Nanobody design against a DUF4325 domain-containing protein

The starting design is a 122-residue nanobody (VHH) with no reliably predicted placement on its target, a DUF4325 domain-containing protein from the Parcubacteria group. All structures and binding effects here are computed estimates that only experiments could confirm.

Target sequence, possibly a single domain of the protein: MGKTFIFNKERRGFYERMFRGINFLNFMIIELKKFGLTLTSRDDGREALAAFKPSLNNVSEHETIEIHFSGVNTFSPSWGDEFITPLFQIFGERLILVDMNNLSVQATINLLERIHKIKFNVA

Starting nanobody: QVQLQESGGGLVQPGGSLRLSCSASGSFSLLYSMGWYRQALGKQRELVANIIAGILEKYIDSVKGRFTISRDNAKNMVYLQMNSLKPEDTAVYFCNAEEFIGPSRYETKDYWGQGTQVTVSS

This is the structural model for those sequences.
């Protein structure tokens, strides 16, 4: 289950969710399995982020991004550090991690949180 | 613990170009952004350009298309290429590093260089 961290900024977020169709809400979903099922190479993680850069240039400051781990078999700290960590720097609390049932995903995210002294939002 | 050193300022004619450089030394956490601010005489310091996570470039409207920020992570350098300079670009330019100290993105520590003067004058 995701955290309620967003609700401390809650009046704006609440209204935006309630009137989502009216606001023409922008959120982006990235399915990591599109980059492969075994995500372990640092260079591949860096290239995946670079390939995504044009989409990032069009992101508004209020846009939410969801990272979906469904279908990923292996997810290493090296790959994650080149892809997820920069996205946290850009999106902060608007970065949401989804479908984290895989144990290597959980272990990797926990390690990145410890290394960088940050906390990801998990749905 | 972090030191920022700027270079590349000077006097230039309108329409000219300058390239500012900033080196970062010392110990950071692994997460930081770098950018350029400027302060004209009698005005508040304002953001000029920022590069987040080494990839996402942001500019204020008055410099878009004329200024380019870039970062060399291997050298811990950030640059500001300033083309088509105008008298209103005259200011002290400061390098900034914003280190994320967590756990929130808003929990940060700023580091500043000493500033370098850019003067655009006939």
């Amino acid at each position: 289950m995701g955290k309620t961290f967003i609700f401390n900024k809650e009046r704006r977020g609440f209204y935006e969710r309630m009137f989502r169709g009216i606001n023409f809400l922008n959120f982006m979903i990235i399915e990591l399995k599109k980059f492969g099922l075994t995500l372990t190479s640092r260079d591949d993680g860096r290239e995946a982020l670079a390939a995504f850069k044009p989409s990032l240039n069009n992101v508004s400051e209020h846009e939410t991004i969801e990272i979906h781990f469904s279908g990923v078999n292996t997810f290493s700290p090296s790959w994650g550090d080149e892809f997820i960590t920069p996205l946290f720097q850009i999106f902060g609390e608007r970065l949401i991690l989804v479908d984290m049932n895989n144990l290597s995903v959980q272990a990797t995210i926990n390690l990145l949180e410890r290394i960088h002294k940050i906390k990801f939002n998990v749905a | 613990q972090v030191q920022l050193q700027e270079s590349g300022g000077g006097l230039v004619q309108p329409g000219g170009s300058l390239r500012l450089s900033c080196s970062a030394s010392g110990s950071f956490s692994l997460l930081y952004s770098m950018g350029w601010y400027r302060q004209a005489l009698g005005k508040q310091r304002e953001l000029v350009a920022n590069i987040i996570a080494g990839i996402l470039e942001k500019y204020i409207d008055s410099v878009k298309g004329r200024f380019t920020i870039s970062r060399d992570n291997a050298k811990n350098m950030v640059y500001l290429q300033m083309n088509s300079l105008k008298p209103e670009d005259t200011a002290v330019y400061f390098c900034n590093a914003e280190e994320f100290i967590g756990p929130s993105r808003y929990e940060t520590k700023d580091y500043w260089g000493q500033g370098t003067q850019v003067t655009v004058s006939s």

Residues are numbered sequentially along each chain, not by an antibody scheme. Each step mutates the best design so far, called the reference, and is compared with it.

Step 1 makes R105Y in CDR3, and the predicted effect is negative. The nanobody's placement is uncertain with either arginine or tyrosine, so no contacts explain the decline. The starting design remains the reference.

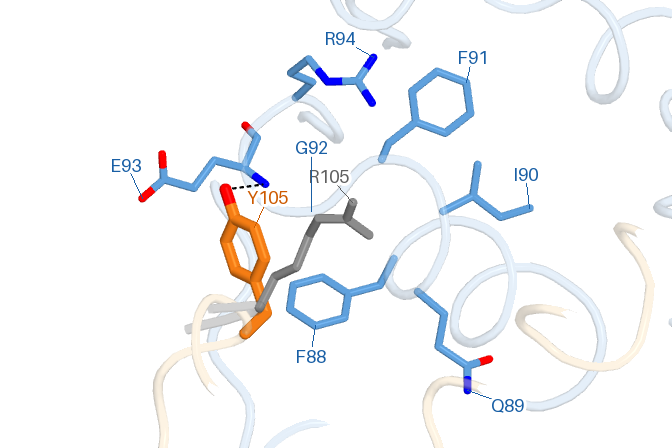
R105Y beside target residues Phe88 to Arg94, with the old side chain in gray, the new one in orange and the target's residues in blue. Dashes in these pictures mark polar contacts in a single prediction; a bond that most other predictions lack is treated as absent in the text.

Step 2 makes A53G in CDR2. Predicted affinity increases, and this variant becomes the reference. The nanobody now has a defined pose, with Gly53 grazing Pro86 and Gln89 on a target helix. Since glycine offers so little contact itself, removing the alanine methyl group probably makes room for the loop to approach, or allows a better backbone shape.

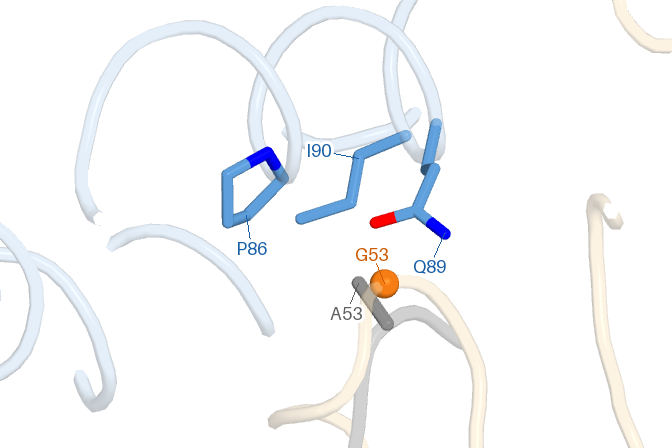
A53G beside target Pro86, Gln89 and Ile90.

Step 3, R105S in CDR3, leaves predicted affinity about the same. The arginine lies near the like charge of target Arg94, whereas serine makes no lasting contact. The pose moves: binder Ile52 meets target Ile90, and binder Pro103 rests against target Ile118 and forms a backbone hydrogen bond with Lys119. However, binder Leu30 loses its backbone bond to target His116. These changes may offset one another, and the mutation is not kept.

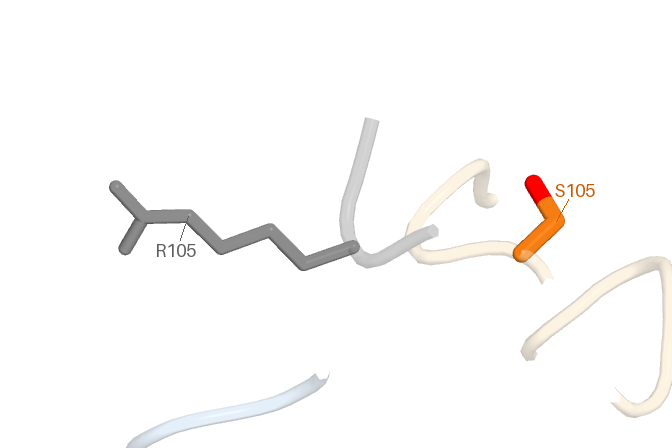
R105S, with the old binder laid onto the new pose and no target residue near enough to draw.

Step 4 tries E57S in CDR2, and predicted affinity decreases. Glu57 only brushes target Lys53, yet with serine the pose becomes uncertain. Attraction between the opposite charges may matter more than that light contact suggests. Glu57 stays.

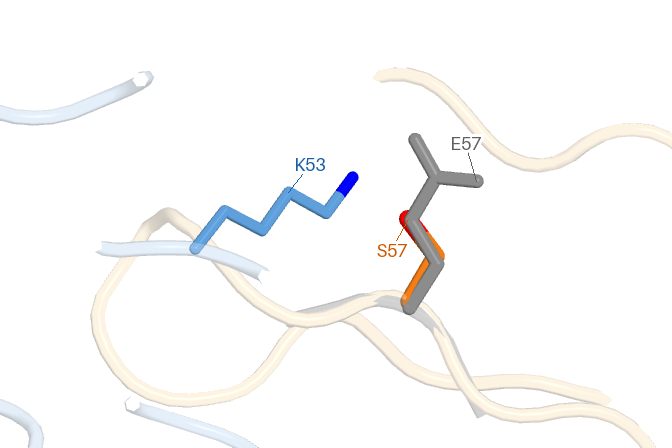
E57S near target Lys53, with the variant laid onto the earlier design's pose.

Step 5 puts L30P into CDR1, with a strongly negative predicted effect. In the reference, Leu30 nestles among target Thr85, Phe88, Gln89, His116 and Ile118, and its backbone hydrogen-bonds to that of His116. The proline variant has no dependable pose and is dropped. Proline reaches less far and constrains the backbone, either of which could spoil this fit.

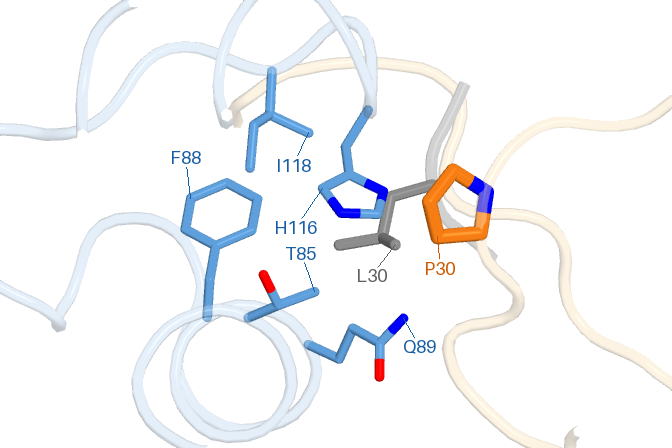
L30P among target Thr85, Phe88, Gln89, His116 and Ile118.

Step 6 makes L30I, and predicted affinity decreases sharply. Leucine's packing again gives way to an uncertain placement, so the reference stands. Isoleucine matches leucine in size and hydrophobicity but branches closer to the backbone, which suggests that this pocket selects for shape.

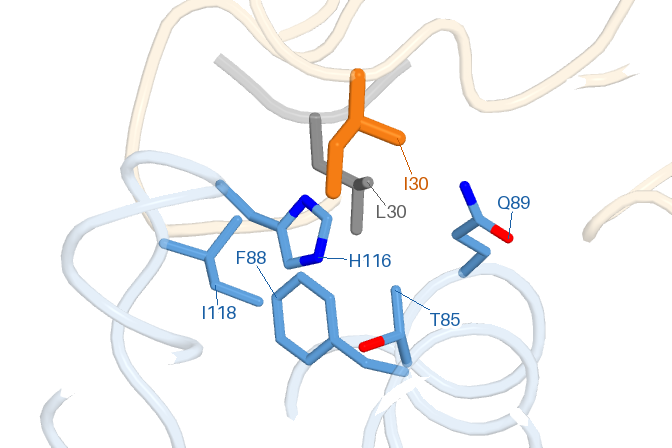
L30I with target Thr85, Phe88, Gln89, His116 and Ile118.

Step 7 is S27I in CDR1, and the predicted effect is roughly neutral. Ser27 lightly touches target Lys117, while isoleucine finds no consistent partner in a shifted pose. The position seems peripheral, and the mutation is not carried forward.

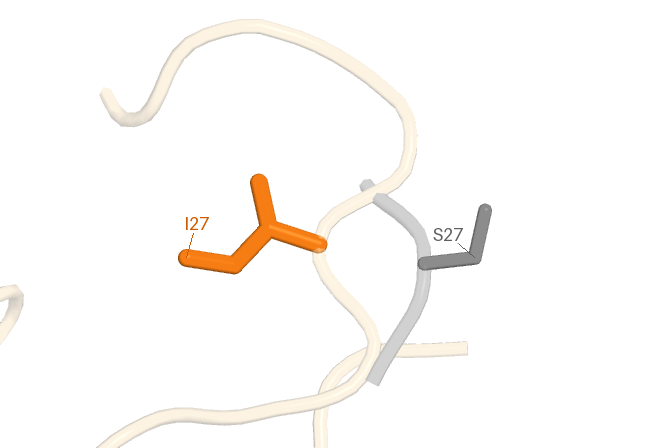
S27I, with the old binder laid onto the new pose and no target residue within drawing range.

Step 8 tries L30F, and the predicted effect is strongly negative. Where leucine sits against target Phe88, Ile118 and their neighbours, phenylalanine leaves the nanobody without a settled position. Its ring may be too bulky or too flat. Together with proline and isoleucine, it points to a specific fit for Leu30, which is retained.

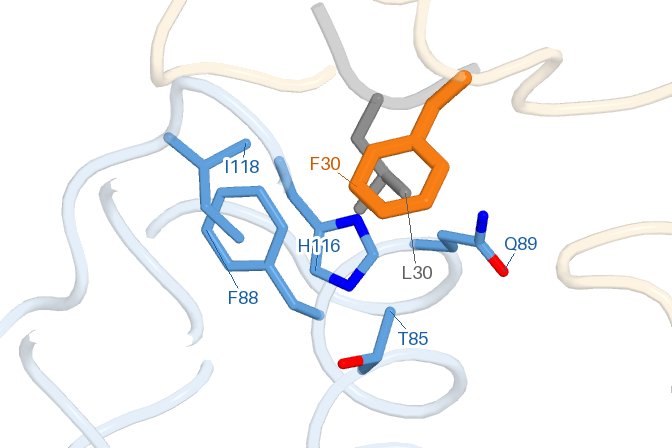
L30F beside target Thr85, Phe88, Gln89, His116 and Ile118.

Step 9, G53V in CDR2, brings a large decrease in predicted affinity. Glycine lies close to target Pro86 and Gln89, and with valine no reliable pose remains. Alanine also lacks one, so there is probably little tolerance for any side chain here. Gly53 stays.

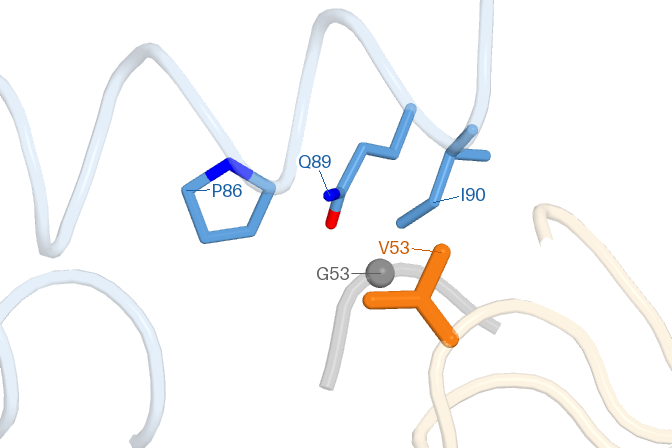
G53V beside target Pro86, Gln89 and Ile90.

Step 10 combines S27G in CDR1 with R105G in CDR3. The predicted effect is positive, and both enter the reference. Position 27 gives up its faint contact with target Lys117. At 105, the positive charge near target Arg94 disappears, and glycine forms a backbone-to-backbone hydrogen bond with target Glu93.

The pose shifts, bringing the same Ile52 and Pro103 contacts seen with R105S, while binder Ser29 leaves target Lys117 and binder Leu30 loses its bond to target His116. Serine also removed the charge at 105 without benefit, so glycine's flexibility and new bond may be the difference, although neither mutation is tested alone.

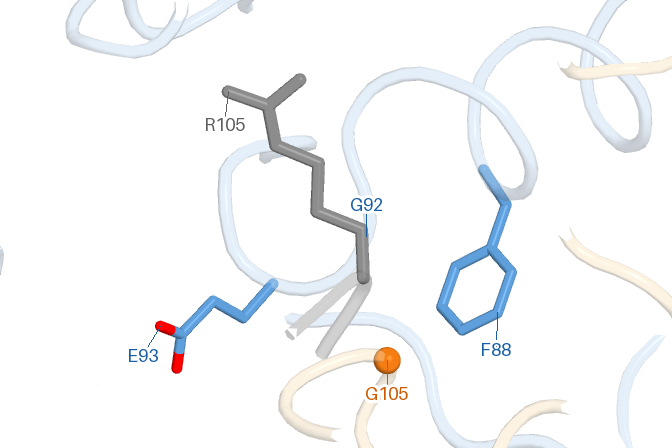
R105G near target Phe88, Gly92 and Glu93, with the old binder laid onto the new pose.

With step 11, S104R in CDR3, predicted affinity increases, and the mutation is kept. Ser104 only skims target Phe88, Gly92, Glu93 and Lys119. Arg104 lies against Lys119, and its main chain hydrogen-bonds to that of Glu93. Arginine and lysine both have long hydrocarbon stems that can pack despite their like charges, so the gain plausibly comes from packing and backbone positioning.

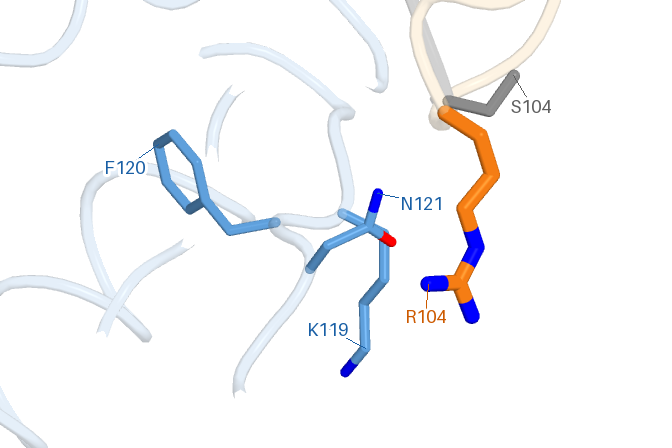
S104R beside target Lys119, Phe120 and Asn121.

Step 12 pairs F100L with R104G in CDR3, and predicted affinity decreases steeply. Leu100 keeps phenylalanine's contacts with target Phe88 and Gln89, but Gly104 loses the packing against target Lys119 and the bond to Glu93. In the altered pose, binder Gly105 also loses its Glu93 bond, and binder Leu30 parts from Phe88. A new salt bridge from binder Glu57 to target Lys53 apparently cannot compensate. A loosened CDR3 is a likely cause, though either mutation could contribute. Both are discarded.

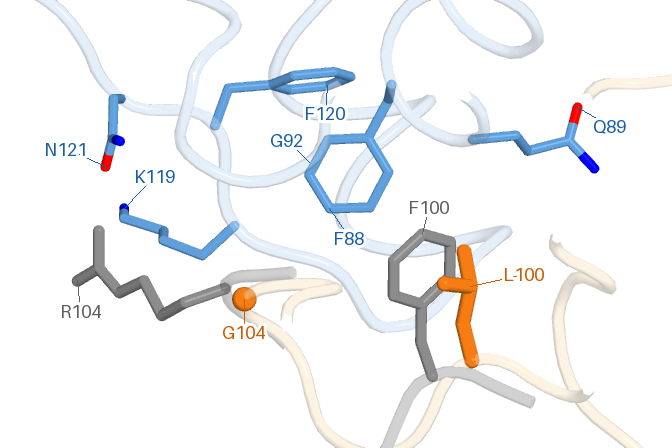
R104G and F100L with target Phe88, Gln89, Gly92, Lys119, Phe120 and Asn121.

Step 13 makes Y32R in CDR1, with a positive predicted effect that updates the reference. Tyrosine has marginal contact with target Gln89 and Ile90, and arginine only with Gln89. Elsewhere, binder Arg104 gains a hydrogen bond to the backbone of target Phe120, while binder Gly105 loses its bond to target Glu93. These contacts do not clearly explain the improvement.

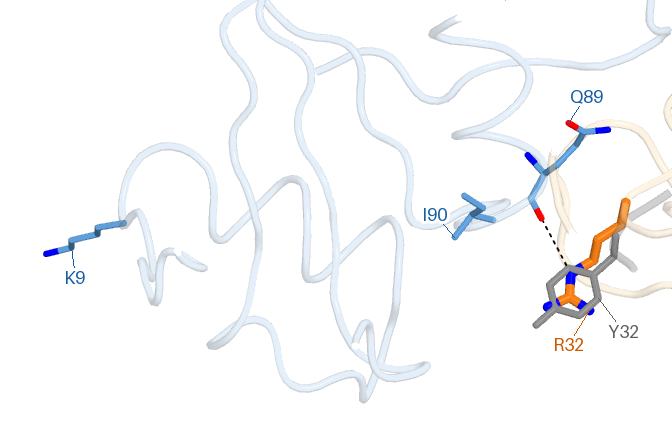
Y32R near target Lys9, Gln89 and Ile90.

Step 14 combines F100Y and P103A in CDR3, and predicted affinity is essentially unchanged. Tyr100 preserves the ring's packing against target Phe88 and Gln89, adds hydrogen bonds to their backbones and reaches Gly92. Ala103 retains proline's contacts with target Ile118 and Lys119, including the backbone bond. Binder Arg32 settles onto Gln89, and binder Gly105 regains its Glu93 bond. Losing proline's rigidity might cancel these gains, but the contacts cannot show that. Neither mutation is adopted here.

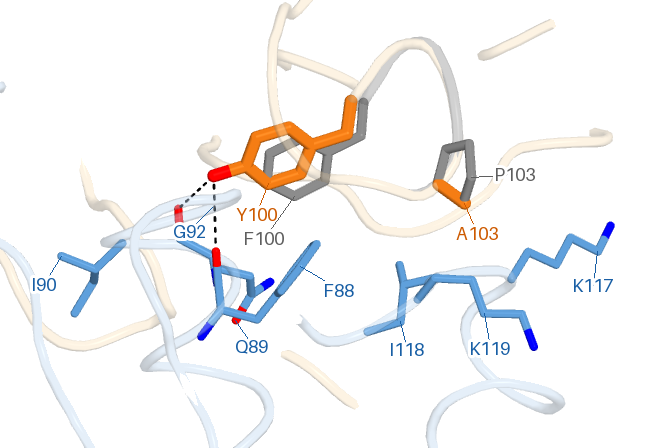
F100Y and P103A with target Phe88 to Ile90, Gly92 and Lys117 to Lys119.

Step 15 makes G27S in CDR1, I52V in CDR2, and F100Y and Y106R in CDR3. Predicted affinity increases, and all four are kept. The restored Ser27 brushes target Lys117, and Val52 holds isoleucine's contact with target Ile90. Tyr100 again adds bonds to the backbones of target Phe88 and Gln89 and contact with Gly92, now with binder Pro103 intact. Arg106 lies against target Glu93 as tyrosine did, but its positive charge adds a salt bridge. Binder Arg32 and Gly105 gain the same contacts as in step 14. The salt bridge and the tyrosine hydroxyl are plausible contributors, but no single mutation can be credited.

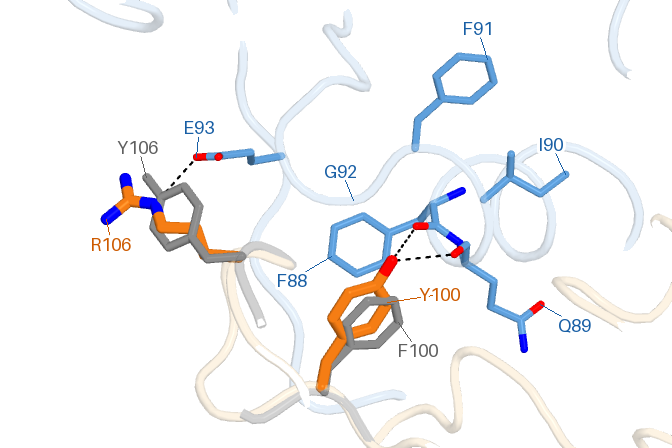
F100Y and Y106R beside target residues Phe88 to Glu93.

The step 15 design is the best overall, with a confidently modelled interface and a far more favorable prediction than the start. It carries Y32R, I52V, A53G, F100Y, S104R, R105G and Y106R.

Final nanobody: QVQLQESGGGLVQPGGSLRLSCSASGSFSLLRSMGWYRQALGKQRELVANIVGGILEKYIDSVKGRFTISRDNAKNMVYLQMNSLKPEDTAVYFCNAEEYIGPRGRETKDYWGQGTQVTVSS

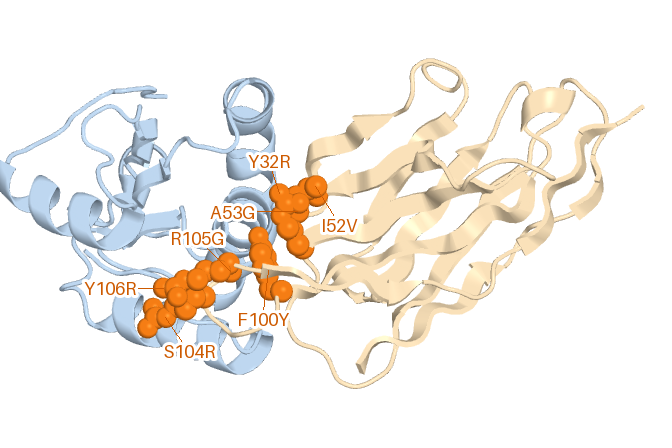
The whole final complex, with the target in pale blue, the binder in pale orange and side chains that differ from the start as orange spheres.

The predictions favor a binder that covers the target's helix around Phe88 to Ile90 and the nearby stretch from His116 to Asn121. In CDR1, they favor leucine at 30, seated between those segments, and arginine at 32, which joins the backbone of binder Leu31 in hydrogen-bonding to target Gln89. In CDR2, they favor glycine at 53 and glutamate at 57. Hydrophobic side chains complete that side: binder Val52 and Leu56 cover target Ile90, and binder Ile55 meets target Leu49 and Lys53, although binder positions 55 and 56 are never varied.

In CDR3, the favored combination is an aromatic ring at 100, with tyrosine able to bond to the helix backbone, followed by Pro103 and Arg104 along target Ile118 to Asn121. Binder Gly105 pairs with the backbone of target Glu93, and binder Arg106 complements its charge. The predictions argue against replacing binder Leu30 even with a similar hydrophobic residue, adding a side chain at 53, trading the acid at 57 for serine, placing tyrosine at 105, or shrinking 100 and 104 together.